# Fitting a nanobody to the helical face of a nucleotidyltransferase

A histidine on a helix marked the heart of this site, with an aspartate one turn before it and a glycine and an alanine one turn after. The target was a nucleotidyltransferase family protein from Longimicrobium sp., possibly a single domain of it, and the binder was a 118-residue nanobody. Nothing was measured at the bench: every structure and outcome here is a computed prediction.

Target sequence: MIVGIVLAAGLSRRMGEPKAFLRAGEGTFLDRVVHALGAACDRVIVVTGPDDQPAAHDIREAATRLGASVAINPDRGSPQLRSLQAGLAAVPPETRAVIACPVDIPDVTPDLALQLARVFSESGAPVVLPSRAGKHGHPVLFARSVFAELARTDLPEGARTVVHAHLGELREVPVDALPADVDTPADYRRWREAACPSG

Starting nanobody: QVQLVEYGGGSVQAGGYLRLSCVASGSFSSIIIMGWYRQAPGKERELVASILVNGYTYYADSVKGRFTISRDNAKNTVYLQMNSLKPEDTAVYYCAAKRFRGDPRYYWGQGTQVTVSS

Numbering runs sequentially along each chain, without an antibody numbering scheme. At the start, the nanobody's CDR1 and CDR2 loops surrounded the target's His35, CDR3 reached the stretch from Gly38 to Val44, and framework Leu47 rested on the target's Pro110 and Leu114. Each candidate was made from the working design, the best so far, and compared with it. All swaps were in the nanobody.

## Around the target's His35 and Gly38

If I33H, K98I and F100Q were made together, binding would probably be severely compromised. The nanobody's Ile33, in CDR1, had lain against the target's His35 and Gly38. In CDR3, Lys98 had hydrogen-bonded to the backbone of Gly38 and Cys41, and Phe100 had covered Gly38, Val44 and Gly67. The candidate could not be placed reliably, so its contacts were unknown. It may have suffered both from losing the lysine's amine and from putting polar groups where hydrocarbon had been.

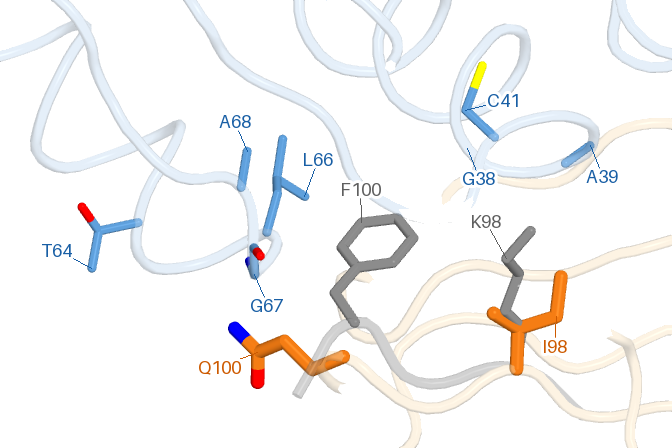
F100Q and K98I laid onto the earlier design's pose near the target's Gly38, Cys41 and Gly67, with old side chains gray, new ones orange and target residues blue. Only one of the repeated predictions is pictured each time, with dashes for its possible hydrogen bonds; the text goes by what most predictions agree on, which may be fewer bonds.

One would expect the L52F, Y56R and Y106F candidate to bind far more weakly than the working design. In CDR2, Leu52 had touched the target's Asp31, His35 and Leu66, while Tyr56 lay against Arg32 and His35 and hydrogen-bonded to the arginine. Tyr106, in CDR3, had hydrogen-bonded to the backbone of the target's Ala39. No trustworthy pose emerged. Crowding at 52, like charges near Arg32 and the missing hydroxyl at 106 were all plausible causes.

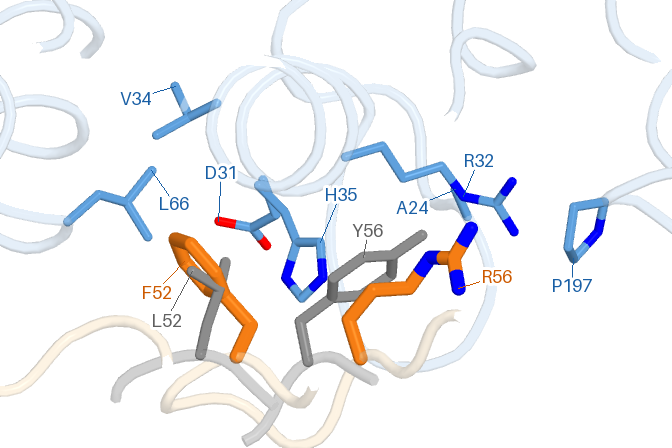
Y56R and L52F beside the target's Asp31, Arg32, His35 and Leu66.

The bottom line on I32Q with L52Q was much poorer predicted binding. The nanobody's Ile32, in CDR1, and Leu52 had both leaned on the target's Leu66, and with glutamines there the pose became uncertain. A leucine side chain offers an amide no hydrogen-bond partner, so this pair probably gave up nonpolar contact for little return.

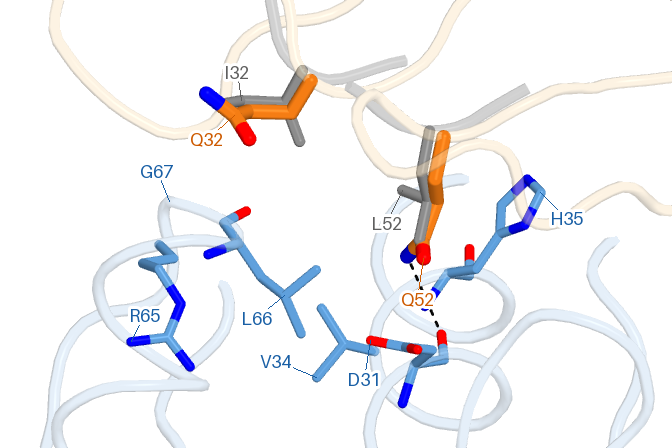
L52Q and I32Q near the target's Asp31, His35 and Leu66.

For I33V with Y56D, the computed verdict was strongly destabilizing for binding. Valine shortened the side chain that had reached the target's His35 and Gly38. Aspartate might have paired with the target's Arg32, but it also brought negative charge near Asp31. With no dependable pose, neither effect could be checked.

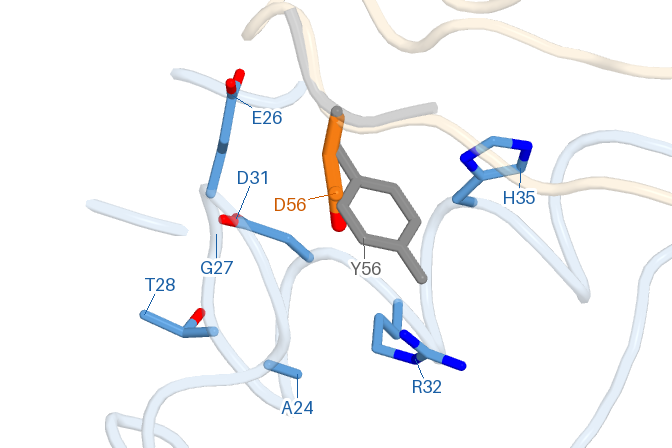
Y56D near the target's Asp31, Arg32 and His35.

Looking at I33V with Y106R, the predicted effect on binding was very unfavorable. The nanobody's Tyr106 had both rested on the target's Ala39 and hydrogen-bonded to its backbone. Arginine can donate hydrogen bonds too, but it is charged and flexible, and may have been a poor substitute for a rigid ring. The candidate found no convincing position, and the valine could equally have been responsible.

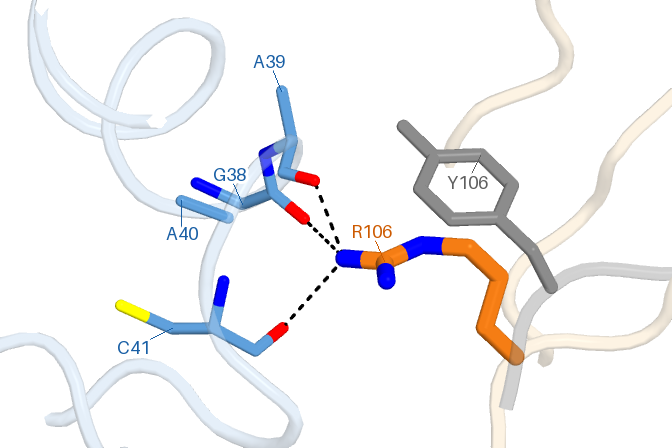
Y106R beside the target's Gly38, Ala39 and Cys41.

## CDR3 and its neighbors near Val44 and Gly67

If Y56N, F100E and Y106I were combined, binding would probably be badly weakened. These swaps removed the aromatic rings that had met the target's Arg32, Val44 and Ala39, respectively, and the complex was no longer modelled with confidence. Glutamate at 100 looked particularly awkward, since burying a charge against valine and glycines is costly, though its effect was not isolated.

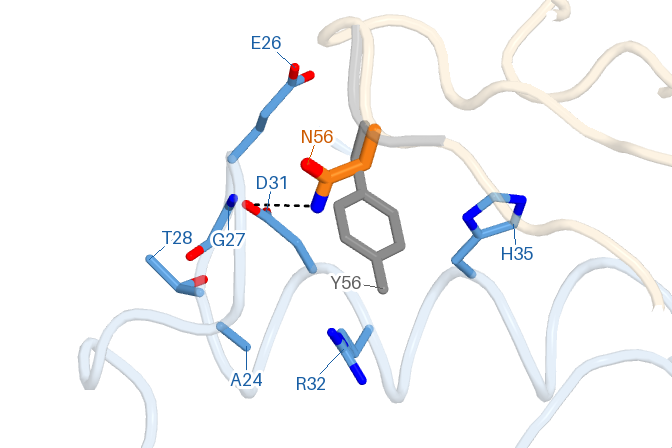
Y56N near the target's Asp31, Arg32 and His35.

One would expect the V53H, F100L and R101Q candidate to bind more tightly than the working design. The nanobody's Val53, in CDR2, and Arg101, in CDR3, had made no lasting contact with the target. His53 now touched the target's Leu66 and hydrogen-bonded to the backbone of Arg65, while Gln101 lay against Gly67 and Ser69 and hydrogen-bonded to the backbone of Ala68.

Leu100 covered Gly38, Val44 and Gly67 as phenylalanine had, although the backbone hydrogen bond from this position to the target's Arg43 was gone. The gain plausibly came from engaging more of the target's exposed backbone, but the swaps could not be credited separately. All three entered the working design.

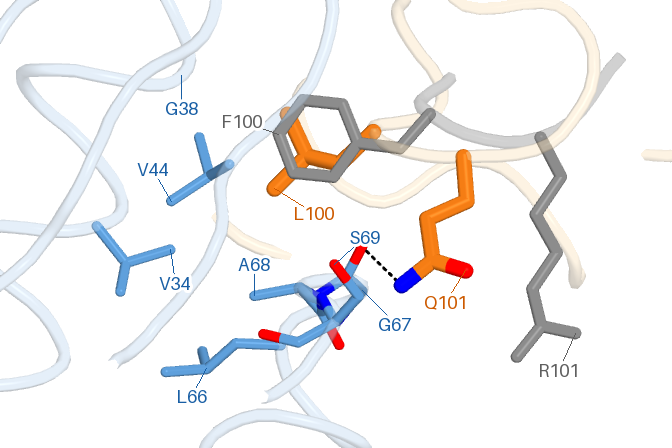
F100L and R101Q beside the target's Val44, Gly67, Ala68 and Ser69.

The bottom line on L52I with Q101Y was poorer predicted binding. Ile52 kept the target's His35 but lost Asp31, perhaps because isoleucine branches closer to the backbone than leucine does. Tyr101 kept Gly67 but gave up Ser69 and the hydrogen bond to Ala68. Either loss could have accounted for the decline, and the working design kept Leu52 and Gln101.

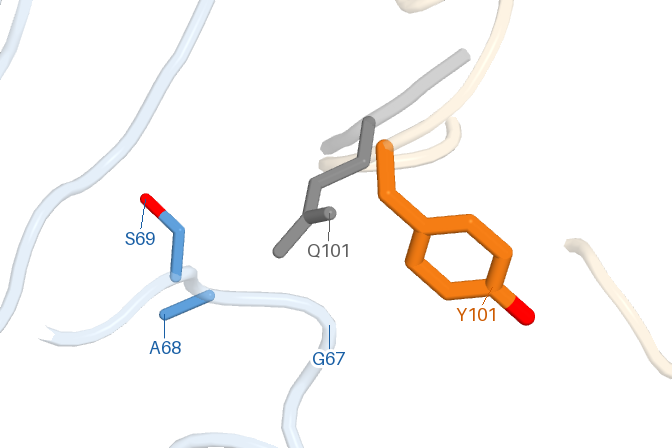
Q101Y beside the target's Gly67, Ala68 and Ser69.

For I33V with Y106S, the computed verdict was sharply destabilizing for binding. Serine retained a hydroxyl, but on a side chain probably too short to reach the backbone of the target's Ala39 as tyrosine had. Valine again trimmed the residue facing His35 and Gly38. The pose was unresolved, and because I33V always came with another swap, its own cost remained unknown.

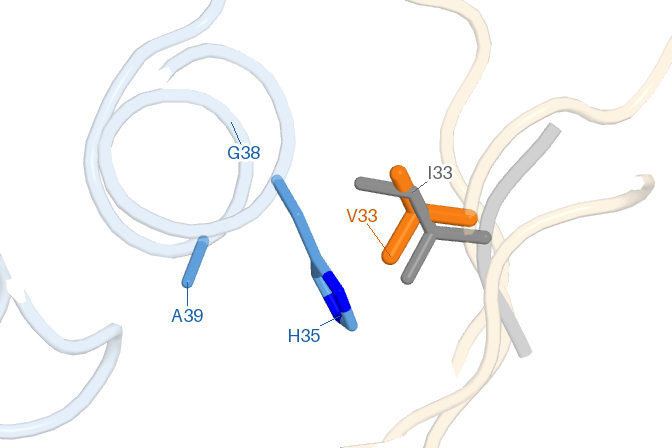
I33V beside the target's His35, Gly38 and Ala39.

Looking at I32F, L100F and Q101R, the binding prediction was strongly unfavorable. The CDR3 swaps restored the starting residues, removing the glutamine that had bonded to the target's Ala68. Meanwhile, a ring replaced the nanobody's Ile32, which had been touching Leu66 and Gly67. No reliable pose was found. Phenylalanines at both 32 and 100 might have competed for space near the target's Gly67.

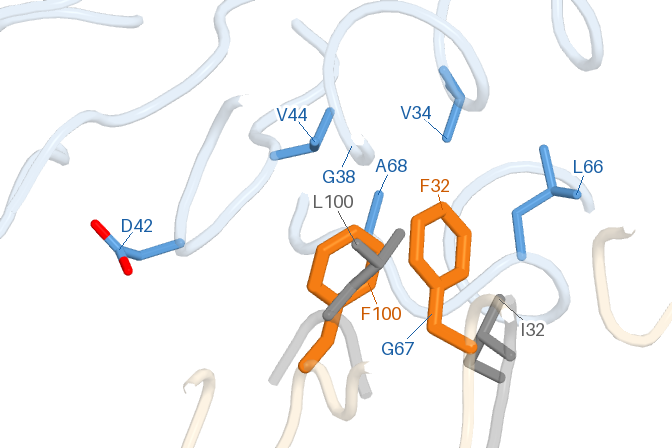
L100F and I32F near the target's Val34, Gly38, Leu66 and Gly67.

If Y58V and L100F were made, binding would probably be greatly compromised. The nanobody's Tyr58, in CDR2, had lain across the target's Thr109 and Pro110, and aromatic rings stack well on proline. The candidate had no clear placement. Since the starting design had accommodated Phe100, suspicion fell more on the short valine, although the neighbors of position 100 had changed in the meantime.

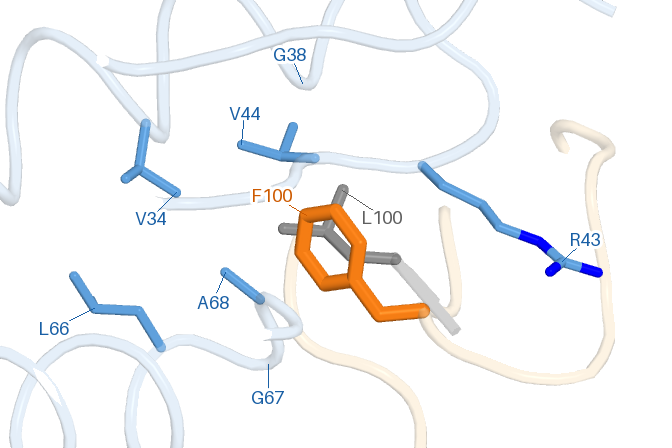
L100F beside the target's Gly38, Val44 and Gly67.

## The helix from Asp31 to Ala39 and the adjoining loop

One would expect the I32M and L52R candidate to bind much more weakly than the working design. Methionine kept position 32 nonpolar near the target's Leu66 and Gly67. Arginine at 52 could in principle have paired with the target's Asp31, but it also put a long, charged chain where leucine had fitted against His35. The prediction yielded no credible pose, a reminder that a nearby opposite charge does not guarantee a salt bridge.

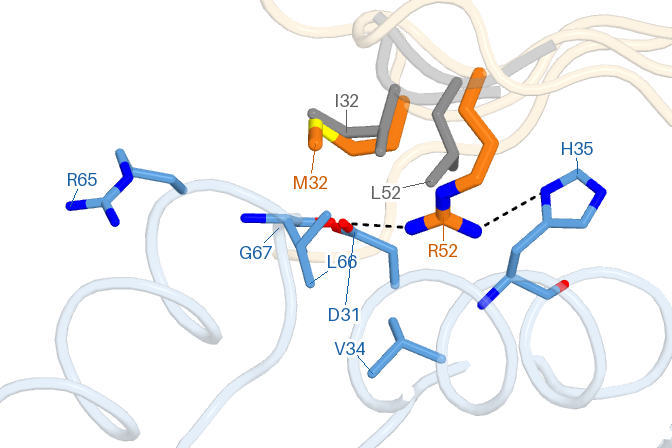
L52R and I32M near the target's Asp31, His35, Leu66 and Gly67.

The bottom line on I32F with Y56T was greatly improved predicted binding. Where Ile32 had touched the target's Leu66 and Gly67, Phe32 settled on Val34 and Gly38 of the helix. Glycine leaves a shallow hollow in a helix surface, which a flat ring can cover. Thr56 touched the target's Asp31 in place of tyrosine's contacts with Arg32 and His35, and the nanobody's Ile33 lost contact with Gly38.

Both swaps joined the working design, and neither could claim the gain alone. I32F had fared very poorly alongside Phe100 and Arg101, which suggested that its value depended on its neighbors. Smaller size alone did not explain the threonine either, given the earlier candidates with aspartate or asparagine at 56.

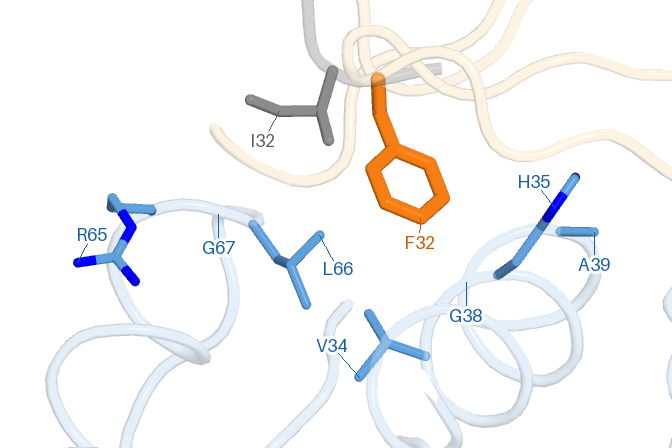
I32F among the target's Val34, Gly38, Leu66 and Gly67.

For I51H with P104N, the computed verdict was heavily destabilizing for binding. The nanobody's Ile51, in CDR2, had only grazed the target's His35, while Pro104, in CDR3, had rested on Asp42. The candidate's position was indeterminate, and such modest contacts hardly explained the drop. Shape may have mattered more, since residue 51 usually points into a nanobody's core and proline stiffens a loop.

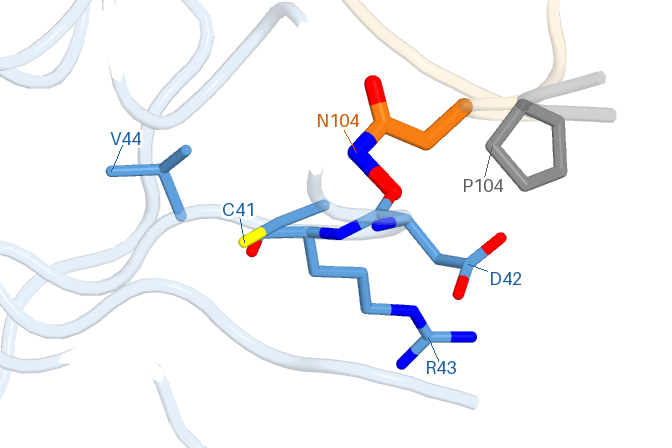
P104N beside the target's Cys41, Asp42 and Arg43.

Looking at F28I with I33L, the predicted effect on binding was favorable. Position 28, in CDR1, made no persistent target contact with either side chain. Leu33 lay against the target's Ala39, whereas Ile33 had touched His35, so leucine's different branching may have suited that small nonpolar spot. Elsewhere, the nanobody's His53 lost contact with Leu66, and Gln101 with Gly67. The contacts therefore did not fully explain the gain, and an indirect effect of Ile28 remained possible. Both swaps were carried forward.

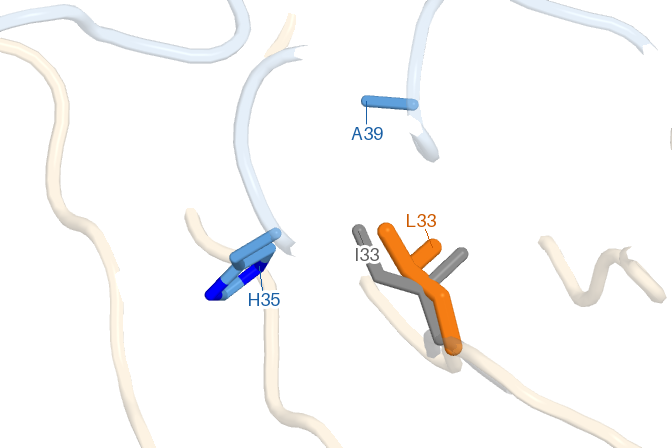
I33L beside the target's His35 and Ala39.

If L33F and D103N were made, binding would probably be weakened. Phe33 reached both His35 and Ala39 on the target, while position 103, in CDR3, stayed out of steady contact. The nanobody's Lys98 gained a hydrogen bond to the backbone of Ala39, Gln101 regained Gly67, and Pro104 touched Arg43. However, Leu100 lost Val44, and Gly102 lost its backbone hydrogen bond to Arg43. The larger ring or the lost charge may have shifted CDR3, with the new contacts failing to compensate. Leu33 and Asp103 stayed.

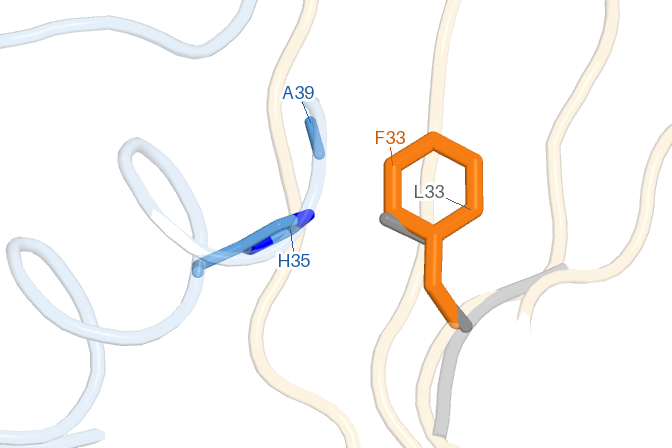
L33F beside the target's His35 and Ala39.

One would expect the L33S and S50Y candidate to bind far more weakly than the working design. The nanobody's Ser50, in CDR2, had hydrogen-bonded to the target's His35, and tyrosine would have held its hydroxyl much farther out, probably crowding the histidine. Serine at 33 removed the nonpolar cover over Ala39. No secure pose remained to separate these explanations, and neither swap was kept.

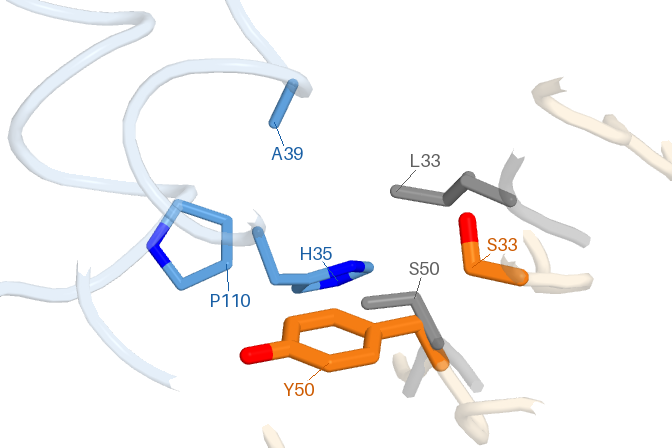
S50Y and L33S near the target's His35, Ala39 and Pro110.

## The whole interface

The best design overall carried F28I, I32F, I33L, V53H, Y56T, F100L and R101Q. It was predicted to bind far better than the starting nanobody, with a confidently modelled interface.

Final nanobody: QVQLVEYGGGSVQAGGYLRLSCVASGSISSIFLMGWYRQAPGKERELVASILHNGTTYYADSVKGRFTISRDNAKNTVYLQMNSLKPEDTAVYYCAAKRLQGDPRYYWGQGTQVTVSS

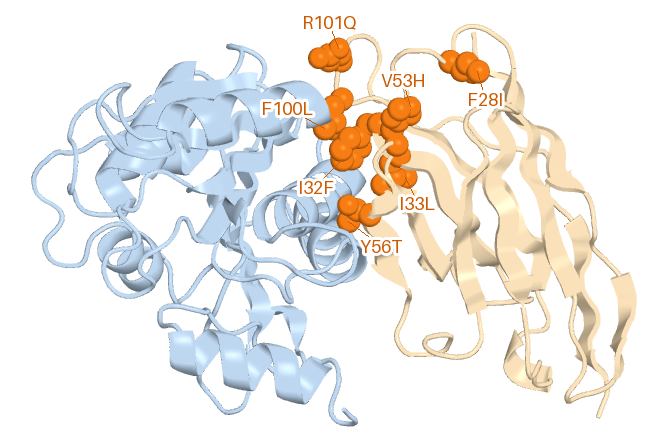
The whole final complex, with the target pale blue, the nanobody pale orange and the side chains that differ from the start as orange spheres.

The predictions favored nonpolar cover along the target's helix: Phe32 on Val34 and Gly38, Leu33 on Ala39, Leu52 on His35, and Leu100 spanning Gly38, Val44 and Gly67. Small polar side chains served the helix's polar residues, with Ser50 hydrogen-bonding to His35, Asn54 hydrogen-bonding to Asp31, and Thr56 resting beside that aspartate.

The favored design also engaged the target's exposed backbone, through Lys98 at Gly38 and Cys41 and through Tyr106 at Ala39, while Gly102 used its own backbone to bond to Arg43 and Pro104 met Asp42. On the other flank, Tyr58 covered the target's Thr109 and Pro110, framework Leu47 and Tyr37 met Leu114, and Glu44 formed a salt bridge with Arg118. His53 and Gln101 came in with a predicted gain but were not among the final interface's main contacts.

The predictions disfavored candidates with polar or charged residues at nanobody positions 32, 33, 52 or 100, a bulky ring at 50, or replacements for Ile51, Tyr58, Lys98, Pro104 or Tyr106. Every swap was tested in company, so these cautions apply most firmly to the combinations tried. Overall, the predictions favored nonpolar side chains sized to the helix surface, bordered by hydrogen-bond donors long enough to reach the target's backbone.